# Mutating a nanobody against a DUF5615 protein

The target is a DUF5615 domain-containing protein from Haloferacales.

Target sequence: MFGEFTEDAELLAWCGEHGVALMTNNARDFEELHREIDHAGLLLYYDQNRPDEDPEGLARVVDEVFTQYGATDIENEVVDLDEWYDWLHG

Starting nanobody, numbered sequentially rather than by an antibody scheme: EVQLVESGGGVVQPGGSLRLSCAASGFSFRTAFMYWYRQAAGIERELIARIPPNEFADYVDSVKGRFTISRDNSENTMYLQMNSLRAEDTGLYYCAARFWDLSGGGREEYWGQGTLVTVSS

Predicted starting complex, target first:
């Protein structure tokens, strides 16, 4: 069995190879990895309760991000979904 | 190191205009939300405008229609065009950005040193 860091790195690389942004709340592991691995965008949400407490709000945030960004705009970048959430609901 | 440097403040008569700049470095400006705050004497800092990376800005009612925030992601610079200035606009103007503290301390805000705007006759 591979360790969690190995699985995270493999996941981010796979997403990059397939041009798919990766959404996660595991900011600590992925913010370090994102600087070492080419990827198609890293969408971080830091409030781990948000998917359960406001799934429709989170879905609107993700939709807004993909409305505003082209694929190359977020390549190798971190997008803060909590900031976008505050923007849409504040 | 995150650095935010405001400039463009000064003394102007009521009805006048000023354009503030915020030069940013030490973080990924292109994907960051940026903010303008102001602080009048004896009052807490108040948020007056915010701008997403690639979206239209949002303003508090007191400046809407008079102030315009903009950004140039290629220059890592944010601007605040202030028109129709009033005496109550006098104060210290700060640009800001917010980042998550990876040490688990929550979200932190980074501020510039501020640039002073004085509206007086």
């Amino acid at each position: 069995m591979f360790g969690e860091f190995t699985e995270d790195a493999e996941l981010l690389a796979w997403c990059g190879e397939h041009g798919v942004a990766l959404m996660t709340n595991n900011a600590r592991d992925f913010e370090e990895l994102h600087r070492e691995i080419d990827h198609a965008g890293l969408l971080l949400y830091y409030d781990q309760n948000r998917p359960d407490e406001d799934p429709e709000g989170l879905a609107r945030v993700v939709d807004e991000v993909f409305t505003q960004y082209g694929a190359t705009d977020i390549e190798n970048e971190v997008v803060d979904l909590d900031e976008w959430y505050d923007w849409l609901h504040g | 190191e995150v650095q935010l440097v405001e400039s463009g403040g000064g003394v102007v008569q009521p009805g006048g205009s000023l354009r503030l700049s915020c030069a940013a470095s030490g973080f990924s400006f292109r994907t960051a939300f940026m903010y303008w705050y102001r602080q009048a004497a004896g009052i807490e800092r108040e948020l007056i405008a915010r701008i997403p990376p690639n979206e239209f800005a949002d303003y508090v009612d007191s400046v809407k229609g008079r102030f315009t925030i903009s950004r140039d992601n290629s220059e890592n610079t944010m601007y605040l065009q202030m028109n129709s200035l009033r005496a109550e606009d006098t104060g210290l103007y700060y640009c800001a950005a917010r980042f998550w503290d990876l040490s688990g301390g929550g979200r932190e805000e980074y501020w510039g040193q501020g640039t002073l705007v004085t509206v007086s006759s």

All structures here, and all verdicts on whether a mutation helps binding, are computed rather than measured.

## Trial 1: W100F + R107T

In the binder's CDR3, Trp100 rests against target Tyr46, and Arg107 forms salt bridges with target Asp80 and Glu83. With W100F + R107T installed, the nanobody is predicted to be a roughly equivalent binder.

Phe100 settles among target Ala27, Leu44, Tyr45 and Asp80, while Thr107 hydrogen-bonds to Asp80. Better packing may offset the lost charge pairing. The starting sequence remains the working design.

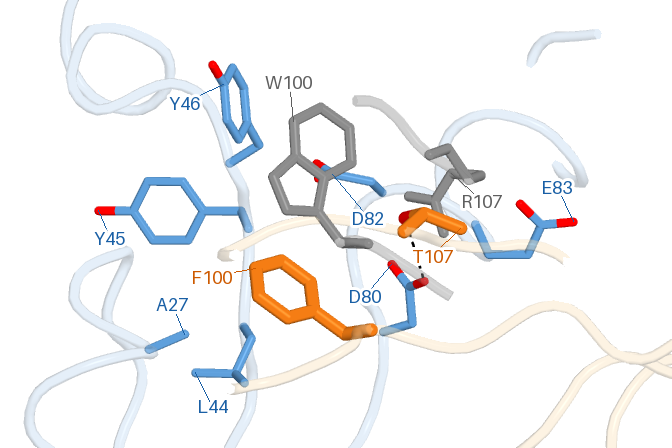
W100F + R107T near target Leu44, Tyr46 and Asp80, with the old binder laid onto the new pose (old side chains gray, new ones orange, target residues blue). Only one of the repeated predictions is pictured each time, with dashes for its possible hydrogen bonds; a bond that most other predictions lack is treated as absent in the text.

## Trial 2: R30G + P52S

CDR1's Arg30 hydrogen-bonds to the backbone of target Asp73, and CDR2's Pro52 lies against target Trp84 and Trp87. Given R30G + P52S, the binder is expected to bind less strongly.

No reliable pose emerges. Both mutations trim contacting side chains and may loosen their loops, so either could be responsible.

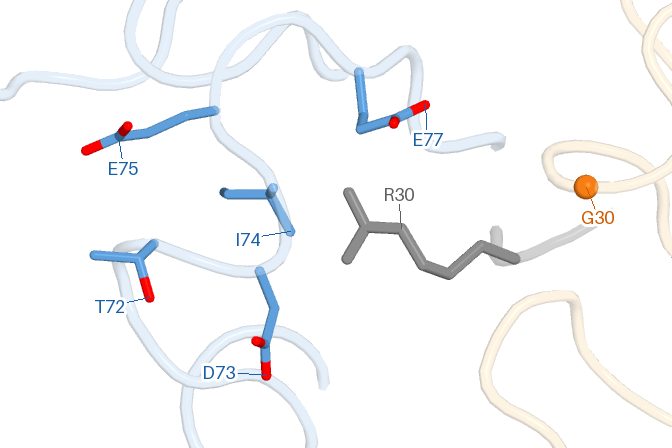
R30G beside target Asp73 and Glu77.

## Trial 3: R30I + W100F + S103H

Binder Arg30 contacts target Asp73, binder Trp100 meets target Tyr46, and CDR3's Ser103 only grazes target Arg28. The predicted effect of R30I + W100F + S103H is unfavorable for binding.

The variant cannot be placed with confidence. Losing Arg30 is a feature shared with the previous trial, which makes it a suspect, though it is not isolated.

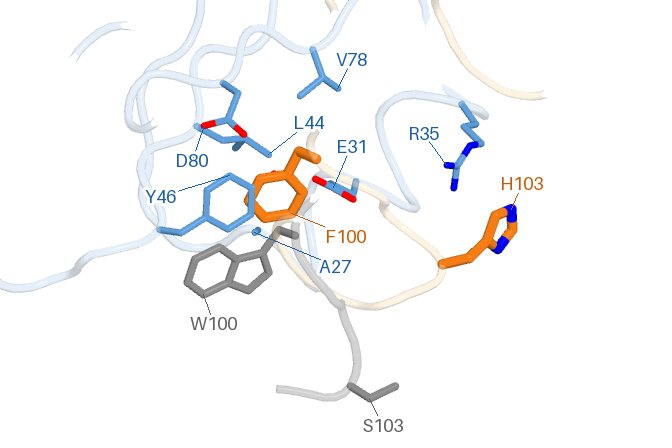
W100F and S103H near target Glu31 and Tyr46, with the variant laid onto the earlier pose.

## Trial 4: P52N + N54K + W100F

In CDR2, Pro52 touches target Trp84 and Trp87, while Asn54 hardly reaches target Gln68 and Tyr69. Binder Trp100 sits on target Tyr46. With P52N + N54K + W100F in place, the model gives a superior binder.

Asn52 keeps the tryptophan contacts and hydrogen-bonds to target Gln68. Lys54 lies along target Gln68, Tyr69 and Trp84 and pairs with Asp73, while Phe100 stays on Tyr46. Lysine's long stem and positive tip plausibly suit this aromatic patch with its acidic edge, but the credit belongs to the set. All three enter the working design.

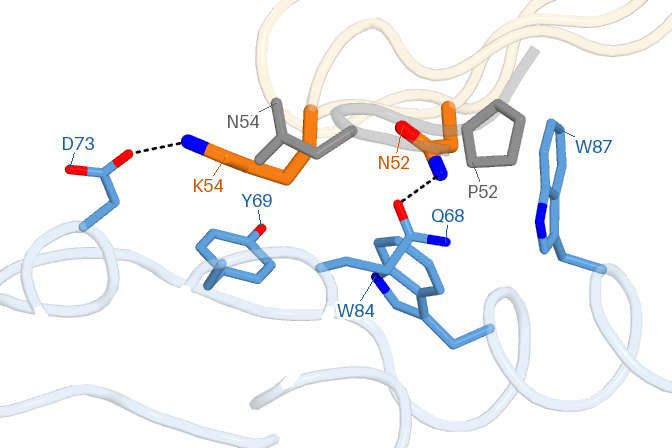
P52N and N54K among target Gln68, Tyr69, Asp73, Trp84 and Trp87.

## Trial 5: R50I + N52F + R107K

CDR2's Arg50 leans on target Trp87 and hydrogen-bonds to its backbone. Binder Asn52 contacts target Gln68, Trp84 and Trp87, and binder Arg107 pairs with target Asp80, Asp82 and Glu83. After R50I + N52F + R107K, the nanobody is predicted to bind far less strongly.

There is no trustworthy pose to inspect. Phenylalanine may be too bulky at 52, and isoleucine's side chain cannot replace Arg50's hydrogen bond.

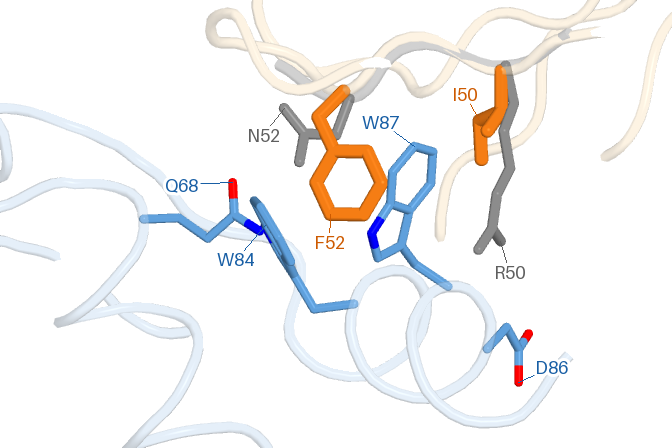
R50I and N52F near target Gln68, Trp84 and Trp87, with the variant laid onto the earlier pose.

## Trial 6: R50F + R107H

Binder Arg50 holds target Trp87, and binder Arg107 faces the target's acidic cluster of Asp80, Asp82 and Glu83. The computed effect of R50F + R107H is unfavorable.

Phe50 finds no lasting partner, although binder Phe56 picks up Trp87. His107 touches the cluster and target Tyr46, hydrogen-bonding to Asp80 without salt bridges. Either lost arginine could matter, and a ring at 50 apparently does not stack just because a tryptophan is nearby.

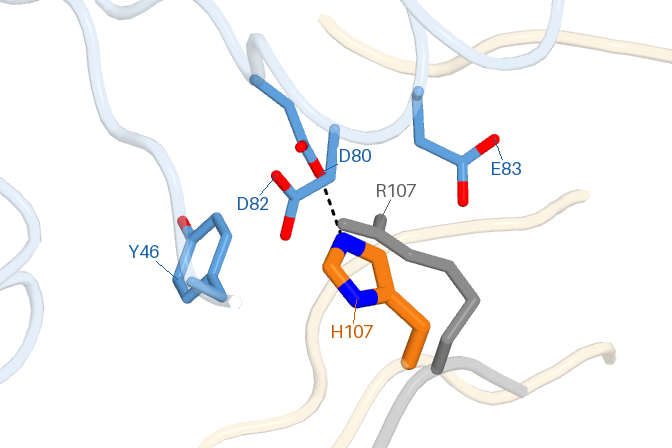
R107H beside target Tyr46, Asp80, Asp82 and Glu83.

## Trial 7: F33M + N52M + R98Y

CDR1's Phe33 presses against Glu83, Trp84 and Trp87 on a target helix. Binder Asn52 shares those tryptophans, and CDR3's Arg98 forms a salt bridge with Glu83. With F33M + N52M + R98Y installed, the prediction is a far inferior binder.

Its placement is uncertain. Disturbing both aromatic packing and charge pairing on the same helix is a likely cause.

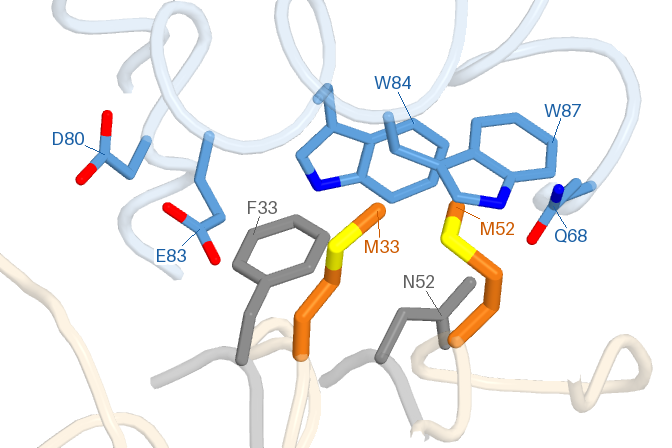
F33M and N52M near target Glu83, Trp84 and Trp87.

## Trial 8: N52L + L102F

Binder Asn52 hydrogen-bonds to target Gln68 beside the tryptophans, while CDR3's Leu102 only brushes target Ala27, Arg28, Glu31 and Tyr46. If the binder takes N52L + L102F, it is expected to bind much more weakly.

No convincing complex results. Leucine is close to asparagine in size, so its shape or lack of polarity could be the problem, though Phe102 may contribute.

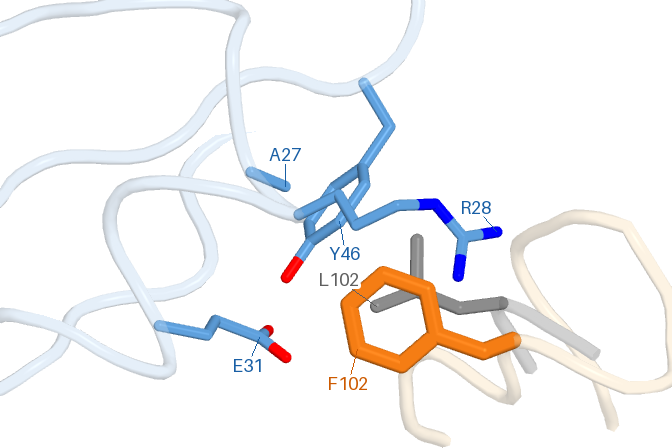
L102F near target Ala27, Arg28, Glu31 and Tyr46, with the variant laid onto the earlier pose.

## Trial 9: L102Y + R107S

Binder Leu102 is only loosely engaged, whereas binder Arg107 pairs with the target's acidic cluster. The predicted effect of L102Y + R107S is about neutral.

Tyr102 nestles against target Ala27, Glu31 and Leu44 and hydrogen-bonds to His34. Ser107 hydrogen-bonds to target Asp80, and binder Phe100 gains target Ala27 and Leu44. As in trial 1, CDR3 seems to trade salt bridges for packing. The working design is unchanged.

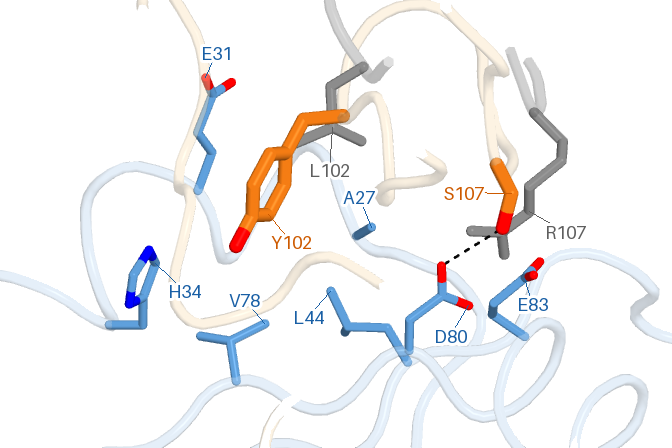
L102Y + R107S near target Glu31, His34, Leu44 and Asp80, with the old binder laid onto the new pose.

## Trial 10: N52L + F100Y + L102F

Binder Asn52 contacts target Gln68 and the tryptophans. In CDR3, Phe100 rests on target Tyr46 and Leu102 skims the surface nearby. With N52L + F100Y + L102F installed, the nanobody is modelled as a far poorer binder.

The pose is again unresolved. This is trial 8 plus a hydroxyl at 100, which brings no rescue.

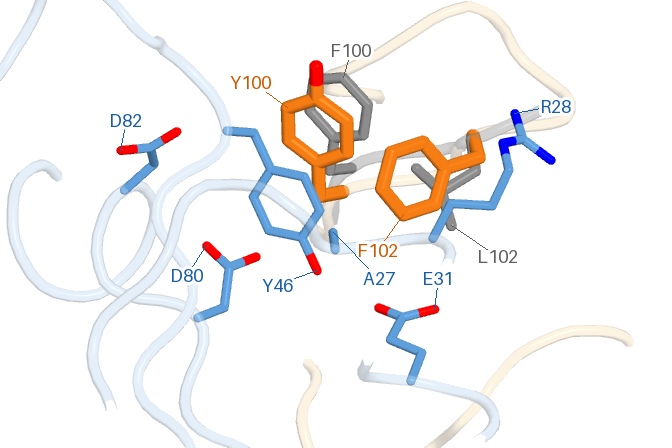
F100Y and L102F near target Ala27, Tyr46 and Asp80, with the variant laid onto the earlier pose.

## Trial 11: Y35R + G104R

CDR1's Tyr35 hydrogen-bonds to target Glu83, and CDR3's Gly104 has no consistent partner. Given Y35R + G104R, the binder is predicted to bind more strongly.

Neither arginine holds a target residue steadily, and the only gain is binder Thr31 packing against target Val78, so the contacts do not really explain this. Longer-range attraction to an acidic target is one possibility. Both mutations join the working design.

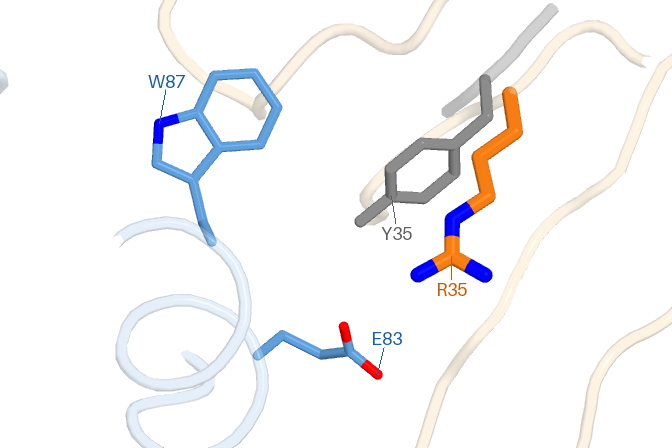
Y35R near target Glu83 and Trp87.

## Trial 12: N52A + R107T

Binder Asn52 hydrogen-bonds to target Gln68, and binder Arg107 still engages the acidic cluster. The modelled effect of N52A + R107T is unfavorable for binding.

Ala52 keeps the target tryptophans but loses Gln68, and Thr107 hydrogen-bonds to target Asp80. CDR1 gains hydrogen bonds, yet binder Lys54 leaves target Trp84 and binder Phe56 leaves Gln68. Since R107T is tolerated in trial 1, a less well-seated CDR2 seems the likelier cause.

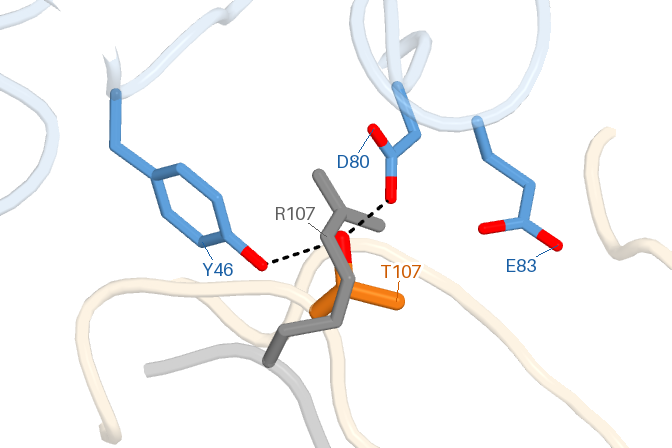
R107T near target Tyr46, Asp80 and Glu83, with the old binder laid onto the new pose.

## Trial 13: F56G + S103H

CDR2's Phe56 lies against target Gln68, while binder Ser103 makes no lasting contact. With F56G + S103H in place, the nanobody is predicted to be a better binder.

Gly56 just grazes target Trp87, and His103 has no steady partner. Binder Asp58 gains contact with Trp87, while binder Lys54 loses its salt bridge to target Asp73. These changes offer no clear explanation, though glycine might let CDR2 relax. The working design takes both.

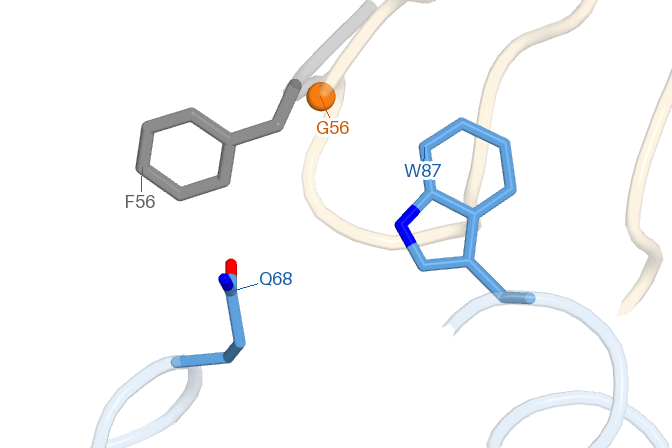
F56G beside target Gln68 and Trp87.

## Trial 14: R50V + N52L

Binder Arg50 and Asn52 both touch target Trp87, and Asn52 also meets target Trp84. After R50V + N52L, the binder is expected to hold the target far less tightly.

Val50 and Leu52 keep those partners, but the pose shifts. Binder Lys54 loses target Gln68 and Tyr69, while CDR1 gains hydrogen bonds. Hydrophobic contact with the tryptophans seems insufficient to keep CDR2 seated.

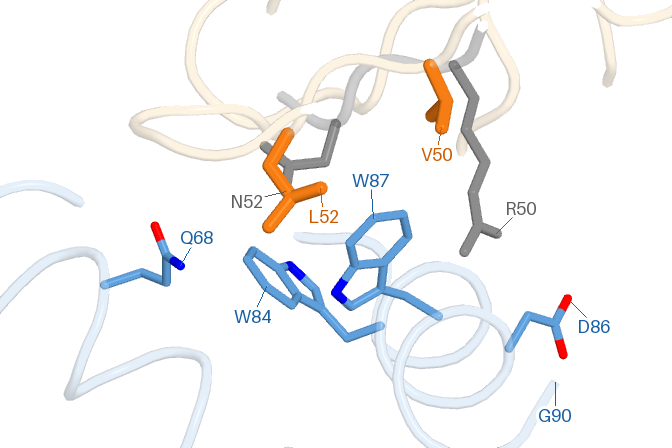
R50V + N52L near target Gln68, Trp84 and Trp87.

## Trial 15: T31V + R107T

CDR1's Thr31 sits against Val78 on a target strand, and binder Arg107 pairs with the acidic cluster. The computed effect of T31V + R107T is favorable for binding.

Val31 rests on target Glu77, and Thr107 hydrogen-bonds to target Asp80. Binder Ser28 gains a hydrogen bond to Glu77, and binder Arg30 a salt bridge to target Asp73. Some contacts go, including binder Phe100's with target Tyr46. Earlier pairs containing R107T bring no gain, so valine or the changed background may make the difference. Both mutations are carried forward.

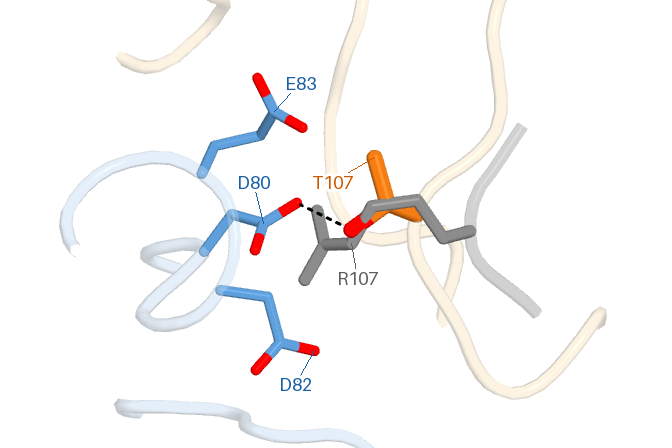
R107T near target Asp80, Asp82 and Glu83, with the old binder laid onto the new pose.

## Trial 16: F100Y + T107R

Binder Phe100 now sits among target Ala27, Leu44, Tyr45, Val78 and Asp80. Its backbone hydrogen-bonds to Asp80, as does binder Thr107. With F100Y + T107R installed, the model gives a much inferior binder.

Arg107 forms salt bridges with target Asp80, Glu83 and Asp86. Tyr100 picks up target Tyr46 but loses Tyr45, Val78 and the backbone hydrogen bond. The hydroxyl, the long arginine or both may ease the ring out of its pocket, at a cost that salt bridges do not repay.

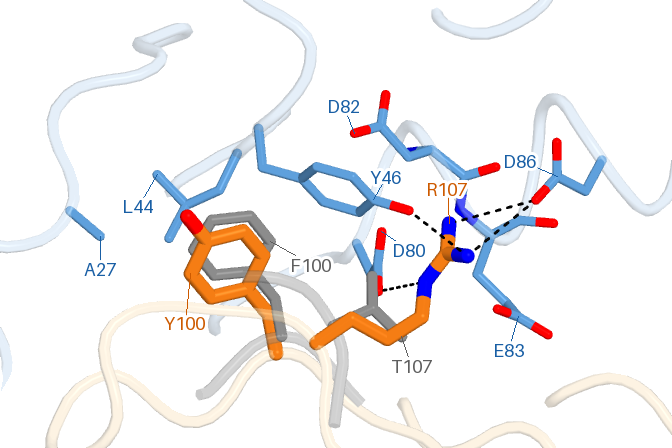
F100Y + T107R near target Leu44, Tyr46, Asp80 and Glu83.

## Trial 17: R30G + F100W + L102E

Binder Arg30 pairs with target Asp73 and Glu77. In CDR3, Phe100 fills its pocket and Leu102 touches target Ala27, Glu31, His34, Leu44 and Val78. Given R30G + F100W + L102E, the nanobody is predicted to bind far more weakly.

Gly30 loses hold of the target, and Trp100 contacts target Ala27, Glu31 and Tyr46 but not Leu44 or Asp80. Glu102 pairs with the target's Arg35 yet sits near the like-charged Glu31, which binder His103 no longer contacts. Lost packing, lost Arg30 salt bridges and repulsion probably add up.

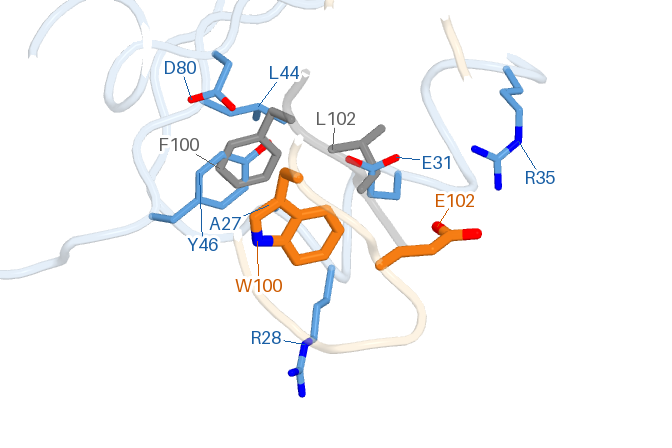
F100W and L102E near target Glu31, Arg35, Leu44 and Tyr46.

## The resulting design

The best design comes from trial 15 and is predicted to bind far better than the start. It carries T31V + Y35R + P52N + N54K + F56G + W100F + S103H + G104R + R107T, and its interface is modelled with confidence.

Final sequence: EVQLVESGGGVVQPGGSLRLSCAASGFSFRVAFMRWYRQAAGIERELIARINPKEGADYVDSVKGRFTISRDNSENTMYLQMNSLRAEDTGLYYCAARFFDLHRGGTEEYWGQGTLVTVSS

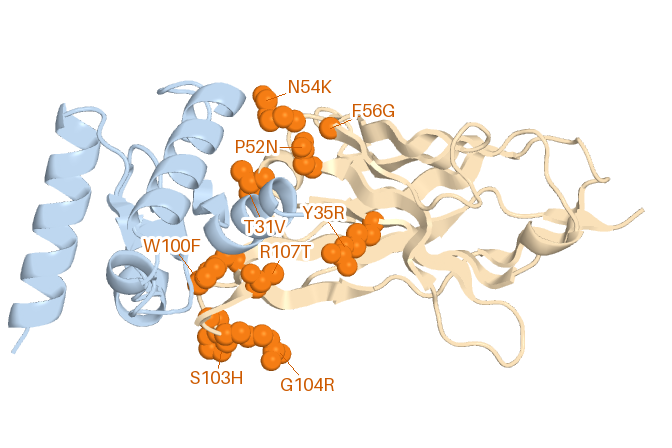
The whole final complex, with the target pale blue, the binder pale orange and side chains that differ from the start as orange spheres.

## What this target wants

Every trial combines mutations, so preferences at single positions are inferences.

Against the target helix bearing Glu83, Trp84 and Trp87, the predictions favor keeping the binder's aromatic Phe33, Pro53, and arginines at 50 and 98. Binder position 52 does best with a compact, polar asparagine. A long, positive Lys54 suits the neighboring target Gln68, Tyr69 and Asp73.

At the target pocket around Ala27, Leu44 and Val78, they favor hydrophobic Phe100 and Leu102 on the binder, flanked by His103 at target Glu31 and a short, hydrogen-bonding Thr107 at target Asp80. In CDR1, polar Ser28, positive Arg30 and small, nonpolar Val31 cover target Asp73 and Glu77. Extra positive charge near the interface may also help.

The predictions disfavor variants with leucine, methionine or phenylalanine at binder position 52, and those lacking Arg30 or Arg50. Once CDR3 is seated, they also argue against a larger ring at 100, an acid at 102, or trading that packing for salt bridges from 107.